Our target was a bacterial protein containing an HMA (heavy-metal-associated) domain. The site lay across a face of beta strands and the adjoining loops, and the binder was a nanobody. All the structures and binding effects you will meet here came from computer prediction, and none from laboratory measurement.

The target sequence was: MDENCHIEPAQKNATVEERQTMDTVVLTVWGMGCPNCAARVRNSLLSLYGVIEAYVDHVFGMAQVVFNPELATVEALLLAVARAGNDGRHEYGAQLLR

The starting nanobody was: QVQLVESGGGSVQPGGSLRLSCVVSGYSVSTYNTGWFRQVPGKGLEWVSGIDGSNGNAYYADSVKGRFTISQDNAKNTVYLQMNSLKPEDTAMYYCAARDRRLPPRLENLYWGKGTQVTVSS

This is the structural model for those sequences.
Amino acid sequence: MDENCHIEPAQKNATVEERQTMDTVVLTVWGMGCPNCAARVRNSLLSLYGVIEAYVDHVFGMAQVVFNPELATVEALLLAVARAGNDGRHEYGAQLLR
Amino acid sequence: QVQLVESGGGSVQPGGSLRLSCVVSGYSVSTYNTGWFRQVPGKGLEWVSGIDGSNGNAYYADSVKGRFTISQDNAKNTVYLQMNSLKPEDTAMYYCAARDRRLPPRLENLYWGKGTQVTVSS
């Protein structure tokens, strides 16, 4: 109940190395029921080295991720989504849409 | 069977407007979440906007906020994307996609239209 009140949005300043090569993917993301879930998933994605930007929408169930594919793989992005649920109360999953 | 049909694409000059339609059959738009996506040939898919079919709440990518408006007409079973102040970088094939709100957003639960082309050039 109170766990859903607020998740602080992470801020990230991508490094010069991260910005050298950029790609964008869209993932379908399930298990998100509220905006705080979207923030958890977004923060986890941004914590991954190589991720430059992330936008997460819990209503449609998607994440758009800008990343350096030489530093982070799509598999790493999917694992980052799953890790956002390691609080024992949420289970998130993702698939590459494109 | 479920079908989504986009229409309303075309060519306009920068600063112009277009209204896309996504007419659906096989379900009620009020029970689905619908999104608009776009793709430039040779580039990845980009999410544009989404709407919660149950309450009409709308969501937008930063690149289109203030210029695009998504809306839904339950009586016509149609989702619209009003695109104003169009820029050359908005040129793309636009797709609508939808998912039953009760199902997880997995690939097998998504339905897609065939797309409608939007071209913004002088």

Residues are numbered sequentially along each chain, without an antibody numbering scheme. Each candidate was made from, and compared with, the best design so far, which we will call the baseline.

## Candidate 1: Y59I/L107I

We began with two mutations. The binder's Tyr59, in CDR2, had no stable contact with the target. Its Leu107, in CDR3, lay against target Gln95 and Leu97 and hydrogen-bonded to Gln95 through its backbone. The prediction was that Y59I/L107I should come out far ahead of the starting design, and it became the baseline.

Ile107 kept the same contacts, while Ile59 now rested on target Asp57 and Phe60. Elsewhere, binder Trp112 reached target Arg98, and binder Arg99 lost its hydrogen bond to the target's Phe60 backbone. The new packing at 59 was a plausible cause, but this pair alone could not assign credit.

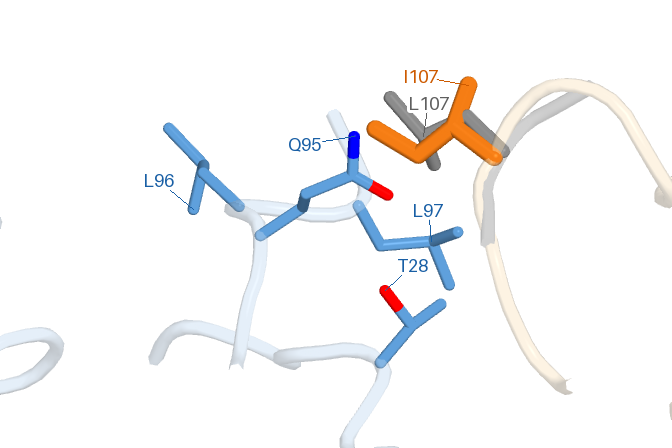
L107I beside target Thr28, Gln95, Leu96 and Leu97, with the old side chain gray, the new one orange and target residues blue. The close-ups each come from a single predicted structure, whose polar contacts are dashed; a bond that most other predictions lack is treated as absent in the text.

## Candidate 2: I107L

Next came the reversal of one of those mutations, at the CDR3 residue touching target Gln95 and Leu97. The takeaway for I107L was that predicted binding held steady, and the baseline kept Ile107.

Leucine made the same contacts, backbone hydrogen bond included. The two isomers seemed interchangeable here, which pointed to Y59I as the source of the earlier gain.

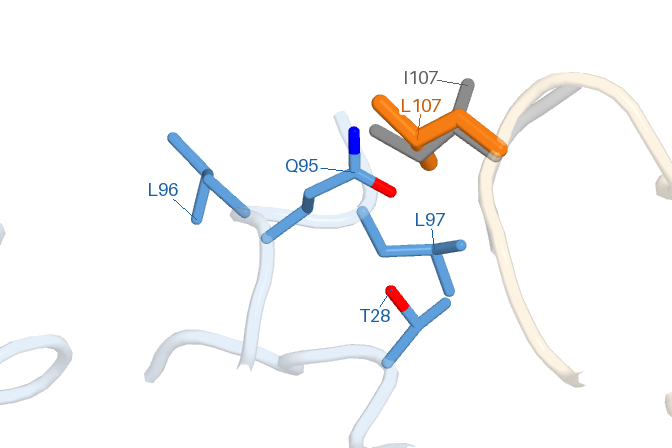
I107L with target Thr28, Gln95, Leu96 and Leu97.

## Candidate 3: G50V/R106Q

The binder's Gly50, in CDR2, only grazed target Phe60, while Arg106, in CDR3, leaned on target Trp30. The complex with G50V/R106Q was predicted to hold together less tightly than the baseline's, so we kept neither mutation.

Gln106 still touched Trp30, Val50 met target Phe60 and Met62, and binder Asp52 and Arg99 gained contacts with Phe60. Those additions did not explain the loss. Valine may have crowded its surroundings, or glutamine may have suited the tryptophan ring less well than arginine's flat, charged group.

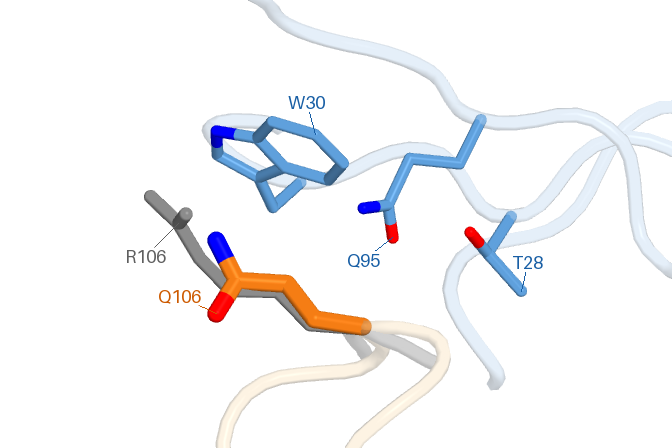
R106Q with target Thr28, Trp30 and Gln95.

## Candidate 4: I59Q

Binder Ile59 sat against target Asp57 and Phe60. When I59Q was introduced into the baseline, predicted binding declined sharply, and isoleucine stayed.

Glutamine formed a hydrogen bond to target Tyr55 but gave up the packing on both former partners. Binder Arg99 picked up contacts with Phe60. An exposed hydrogen bond has to compete with water, so it was probably a poor trade for nonpolar cover over an aromatic ring.

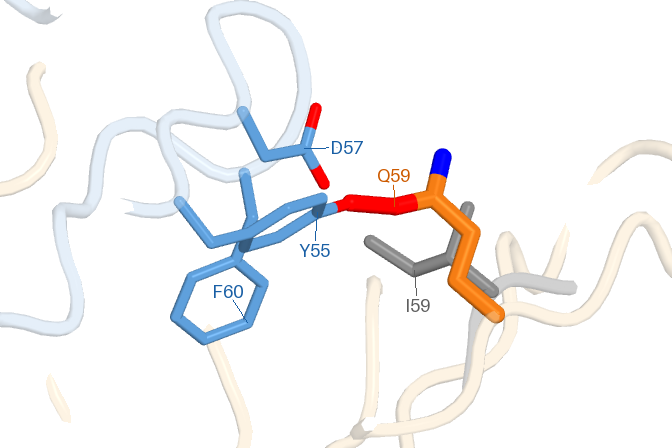
I59Q with target Tyr55, Asp57 and Phe60.

## Candidate 5: D52Q

The binder's Asp52, in CDR2, only brushed target Val59 and Phe60. The bottom line on D52Q was that computed binding was essentially unaffected, and the baseline stood.

The longer glutamine did settle against both residues. Perhaps the little surface it covered only just paid for restraining a flexible side chain.

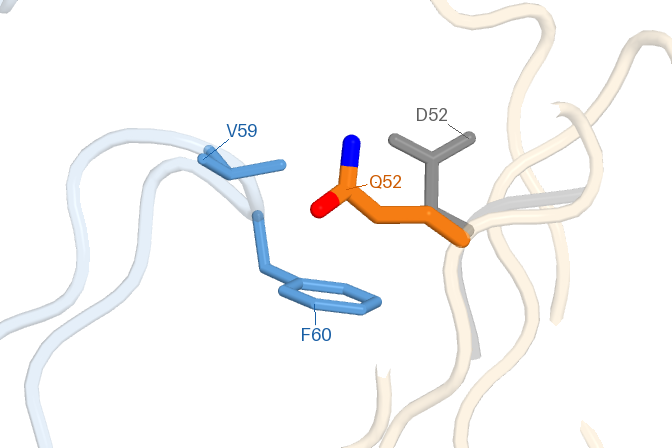
D52Q with target Val59 and Phe60.

## Candidate 6: I51M

Next door in CDR2, binder Ile51 had only a marginal contact with target Phe60. By the prediction, I51M should come out far behind the baseline, and it was set aside.

Methionine hardly reached target Val59, but the surrounding interface rearranged. Binder Asn33 and Ile59 came off Phe60, and binder Phe37 moved from target Leu97 to Phe60. New contacts from binder Asn33 to the target's Val59 backbone and from binder Asp62 to target Tyr55 did not compensate. Residue 51 usually points into a nanobody's core, so its shape probably helped position its neighbors.

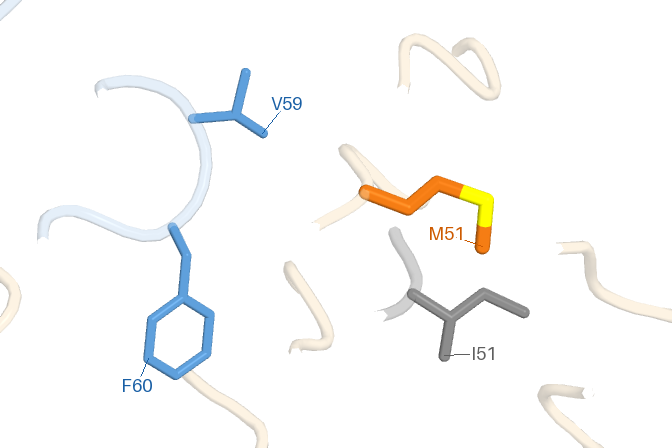
I51M with target Val59 and Phe60.

## Candidate 7: N33V/I107D

Here the binder's Asn33, in CDR1, rested on target Phe60, and Ile107 on target Gln95 and Leu97. The takeaway for N33V/I107D was that modelled binding deteriorated, so neither mutation went forward.

Val33 still touched Phe60. Asp107 kept its packing and backbone hydrogen bond with Gln95 but lost Leu97. A carboxylate is a poor partner for leucine, which made this a reasonable suspect, although the valine could also have contributed.

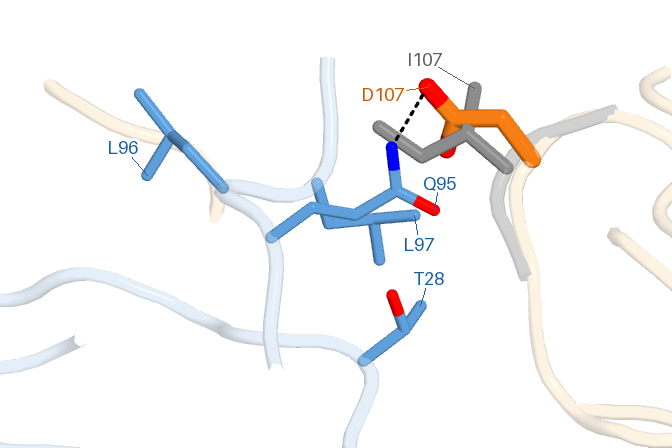
I107D with target Thr28, Gln95, Leu96 and Leu97.

## Candidate 8: I59Q/E108T

This candidate changed binder Ile59, which covered target Asp57 and Phe60, together with Glu108, a CDR3 residue that skimmed target Gln95. The I59Q/E108T complex was computed to be far less tight than the baseline's, and both mutations were dropped.

Gln59 hydrogen-bonded to target Tyr55 and touched Asp57, but again left Phe60, which binder Phe37 and Leu110 now contacted. Thr108 had no lasting contact. I59Q alone had produced a similarly large predicted loss, so we learned little about the threonine.

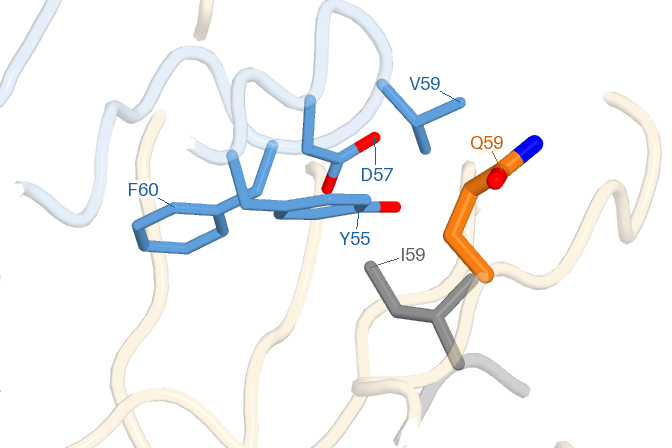
I59Q with target Tyr55, Asp57, Val59 and Phe60.

## Candidate 9: D52Y

We returned to binder Asp52, on the fringe of target Val59 and Phe60. When D52Y went into the baseline, predicted binding held steady, and aspartate remained.

Tyrosine lay against both residues and added a hydrogen bond to target Asp57. That looked attractive, but as with glutamine, extra contacts brought no clear gain. Position 52 seemed to be a tolerant spot on the rim.

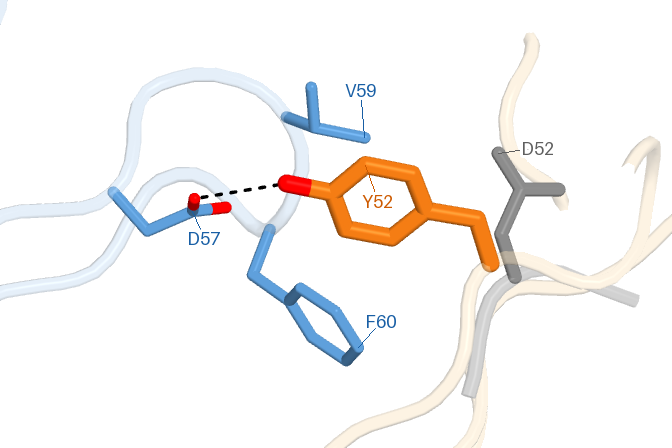
D52Y with target Asp57, Val59 and Phe60.

## Candidate 10: R106P

The binder's Arg106 lay on target Trp30, directly after Pro104 and Pro105 in CDR3. The bottom line on R106P was much poorer predicted binding, and we kept arginine.

This variant could not be placed reliably on the target, so its contacts were unknown. Proline removes the long side chain and restricts the backbone, and a third in a row may have distorted the loop.

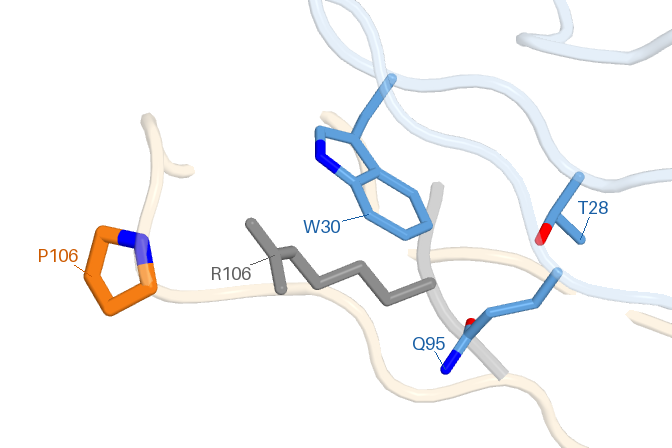
R106P, with the variant laid onto the earlier design's pose, beside target Thr28, Trp30 and Gln95.

## Candidate 11: I51V

Binder Ile51, which just reached target Phe60, was now shortened by one carbon. The expectation was that I51V should come out level with the baseline, which stayed as it was.

Valine kept the same faint contact. Unlike methionine, it shares isoleucine's branch next to the backbone, and that shape may have been enough to support CDR2.

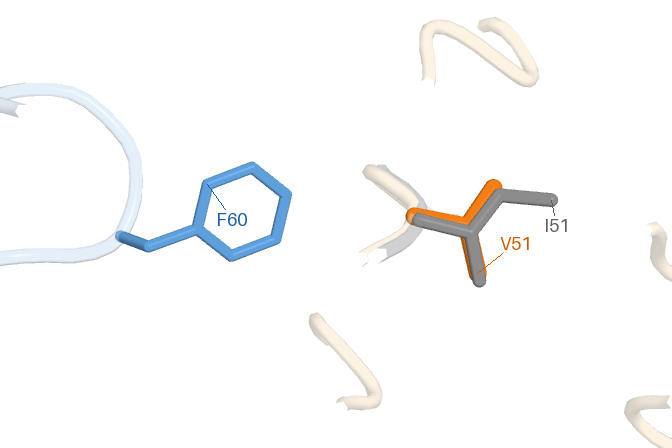
I51V with target Phe60.

## Candidate 12: I107V

The same shortening was applied to binder Ile107, against target Gln95 and Leu97. For I107V, the takeaway was that computed binding held steady, and Ile107 was retained.

Valine preserved the packing and the backbone hydrogen bond. With leucine, isoleucine and valine all comparable, a branched nonpolar side chain seemed sufficient, whatever its exact size.

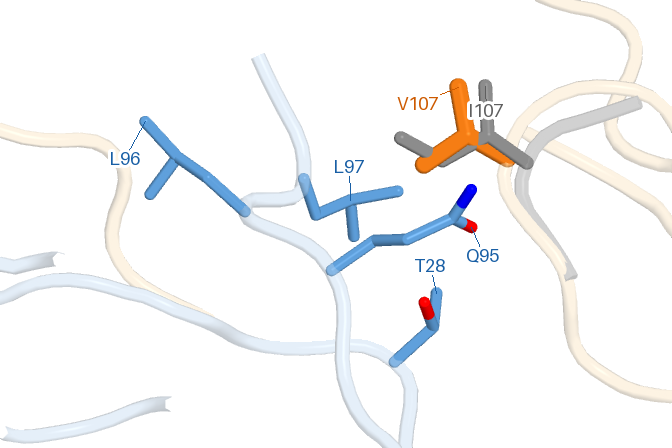
I107V with target Thr28, Gln95, Leu96 and Leu97.

## Candidate 13: I51A

This time binder Ile51, with its slight touch on target Phe60, was cut back to a methyl group. The complex with I51A was predicted to be much looser than the baseline's, so the mutation was discarded.

Alanine only grazed target Val59. As with methionine, binder Asn33 and Ile59 left Phe60, Phe37 moved onto it, and Asn33 hydrogen-bonded to the Val59 backbone. Binder Trp47 also bonded to target Asp57. Both a smaller side chain and an unbranched one had now disturbed the interface, suggesting a structural need for beta branching.

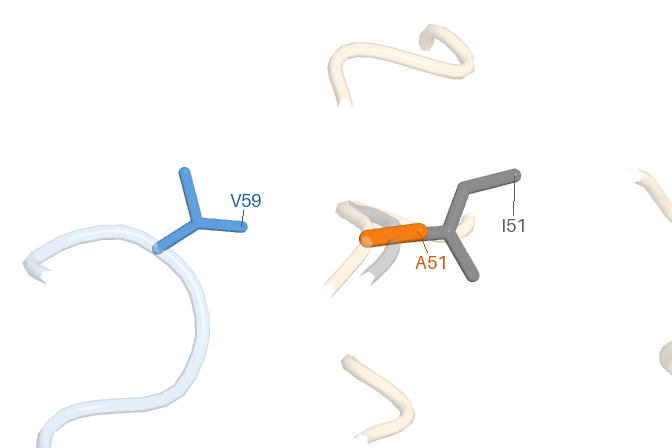
I51A near target Val59, with the old binder laid onto the new pose.

## Candidate 14: N33D

The binder's Asn33 rested on target Phe60. When N33D was introduced, predicted binding declined steeply, and the baseline was unchanged.

Aspartate still touched Phe60, and contacts even appeared elsewhere, from binder Phe37, Lys43 and Leu110 to target Val26, Met22 and Thr28, respectively. The contacts therefore gave no clear explanation. Since the two side chains are almost the same shape, the likely cost was shielding a negative charge from water beside a nonpolar ring.

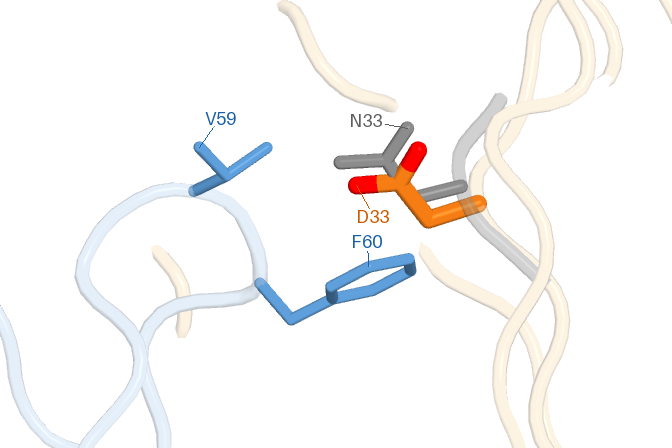
N33D with target Val59 and Phe60.

## Candidate 15: N33R/R99N

This pair swapped two binder residues: Asn33, on target Phe60, and Arg99, in CDR3, which hydrogen-bonded to the target's Val59 backbone. The bottom line on N33R/R99N was poorer modelled binding, and we carried neither forward.

Arg33 touched Phe60 and took over the bond to Val59, while Asn99 made no consistent contact. Moving the arginine apparently did not reproduce its contribution, though we could not tell which mutation was responsible.

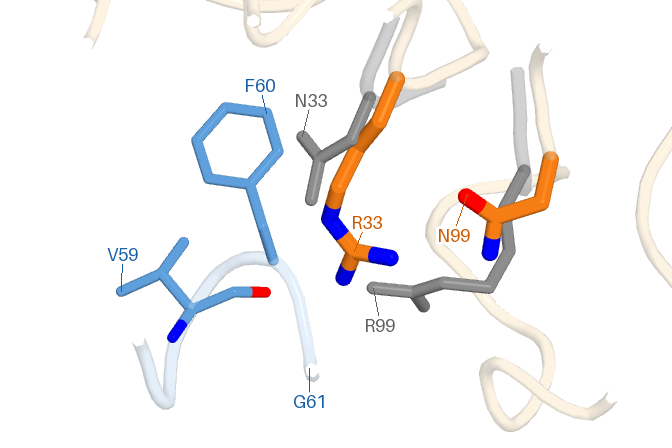
N33R/R99N with target Val59, Phe60 and Gly61.

## Candidate 16: L110V

Further along CDR3, binder Leu110 made only glancing contact with target Leu97. The prediction said that L110V should come out ahead of the baseline, so it became the new one.

Although smaller, valine packed properly against Leu97. Binder Leu45 also gained target Val26, and binder Arg99 hydrogen-bonded to the target's Phe60 backbone. The compact side chain may have let the two surfaces settle closer together.

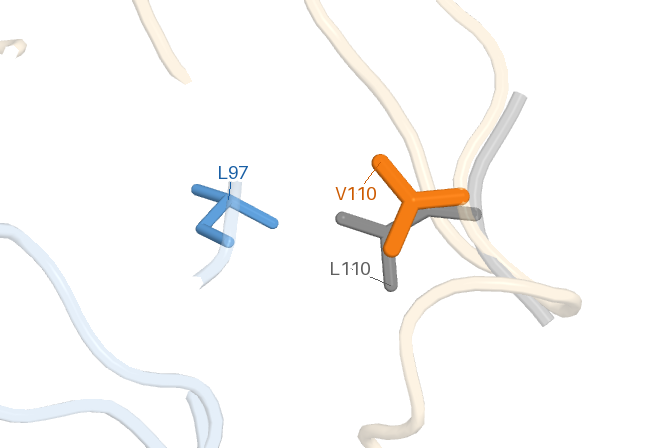
L110V with target Leu97.

## Candidate 17: I59Y

With Val110 in place, the original tyrosine was restored at binder position 59, where isoleucine touched target Asp57 and Phe60. The takeaway for I59Y was that predicted binding deteriorated, and Ile59 stayed.

Tyrosine reached Phe60 this time but not Asp57. Together with the glutamine results, this suggested that a compact aliphatic group fitted between those residues better than a large ring or a polar amide.

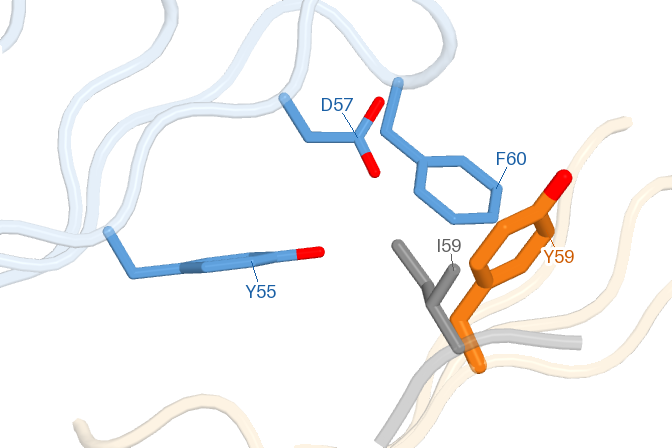
I59Y with target Tyr55, Asp57 and Phe60.

## Candidate 18: N33Y

We came back to binder Asn33 and its contact with target Phe60. The complex with N33Y was predicted to be tighter than the baseline's, and this variant took over as the baseline.

Tyrosine packed against both target Val59 and Phe60 and hydrogen-bonded to the Val59 backbone. It probably suited this loop because it offered a broad ring for the nonpolar side chains and a polar group for the backbone, without the charge of aspartate or arginine.

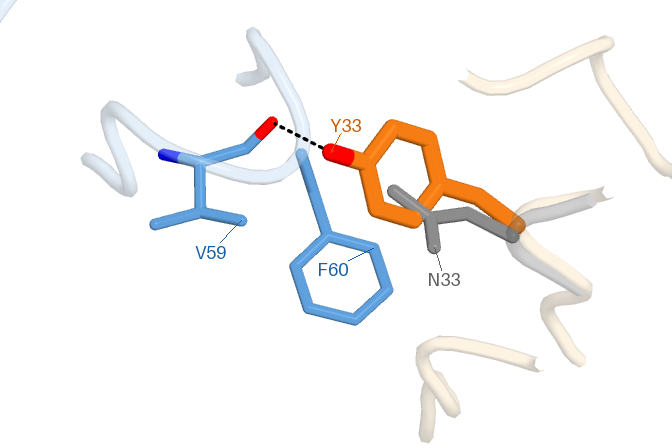
N33Y with target Val59 and Phe60.

## Candidate 19: R99Y

In this baseline, binder Arg99 hydrogen-bonded to the backbone of target Phe60. When R99Y was introduced, computed binding declined, and arginine was kept.

Tyrosine also bonded to that backbone, so the contacts did not account for the difference. Arginine's flexibility or positive charge may have mattered, which would also fit the earlier asparagine variant.

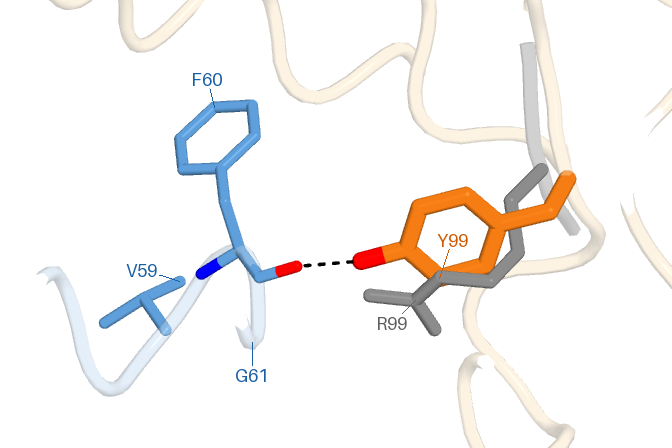
R99Y with target Val59, Phe60 and Gly61.

## The resulting design

The best design overall was candidate 18, carrying N33Y/Y59I/L107I/L110V. Its interface was modelled with confidence, and it was predicted to bind far better than the starting nanobody.

Its sequence was: QVQLVESGGGSVQPGGSLRLSCVVSGYSVSTYYTGWFRQVPGKGLEWVSGIDGSNGNAIYADSVKGRFTISQDNAKNTVYLQMNSLKPEDTAMYYCAARDRRLPPRIENVYWGKGTQVTVSS

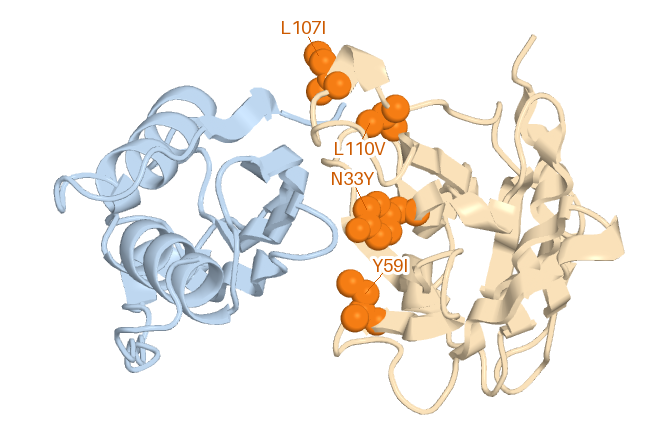
The final complex, with the target pale blue, the binder pale orange and the side chains that differ from the start shown as orange spheres.

So what did this target want from a binder? Around its Val59 and Phe60, the predictions favored tyrosine at binder position 33, isoleucine at 59 and arginine at 99. Around its Leu97, they favored valine at binder position 110 and accepted leucine, isoleucine or valine at 107. Binder Pro105 and Arg106 covered target Trp30, while backbone hydrogen bonds from positions 105 and 107 held CDR3 to target Thr28 and Gln95.

The framework carried much of the remaining interface, although it was never mutated. Binder Phe37, Leu45 and Trp112 gathered around target Leu97, and binder Trp47 lay on target Tyr55 and Met62. Behind the contact surface, the predictions favored beta-branched isoleucine or valine at binder position 51, while glutamine and tyrosine at 52 made little difference.

The binder mutations they argued against were aspartate at 33, methionine or alanine at 51, glutamine or tyrosine at 59, tyrosine at 99 and proline at 106. Aspartate at 107 was suspect too, though it was tried only in a pair. Above all, the predictions favored well-fitted, uncharged side chains against the target's Phe60 and Leu97 over simply adding contacts.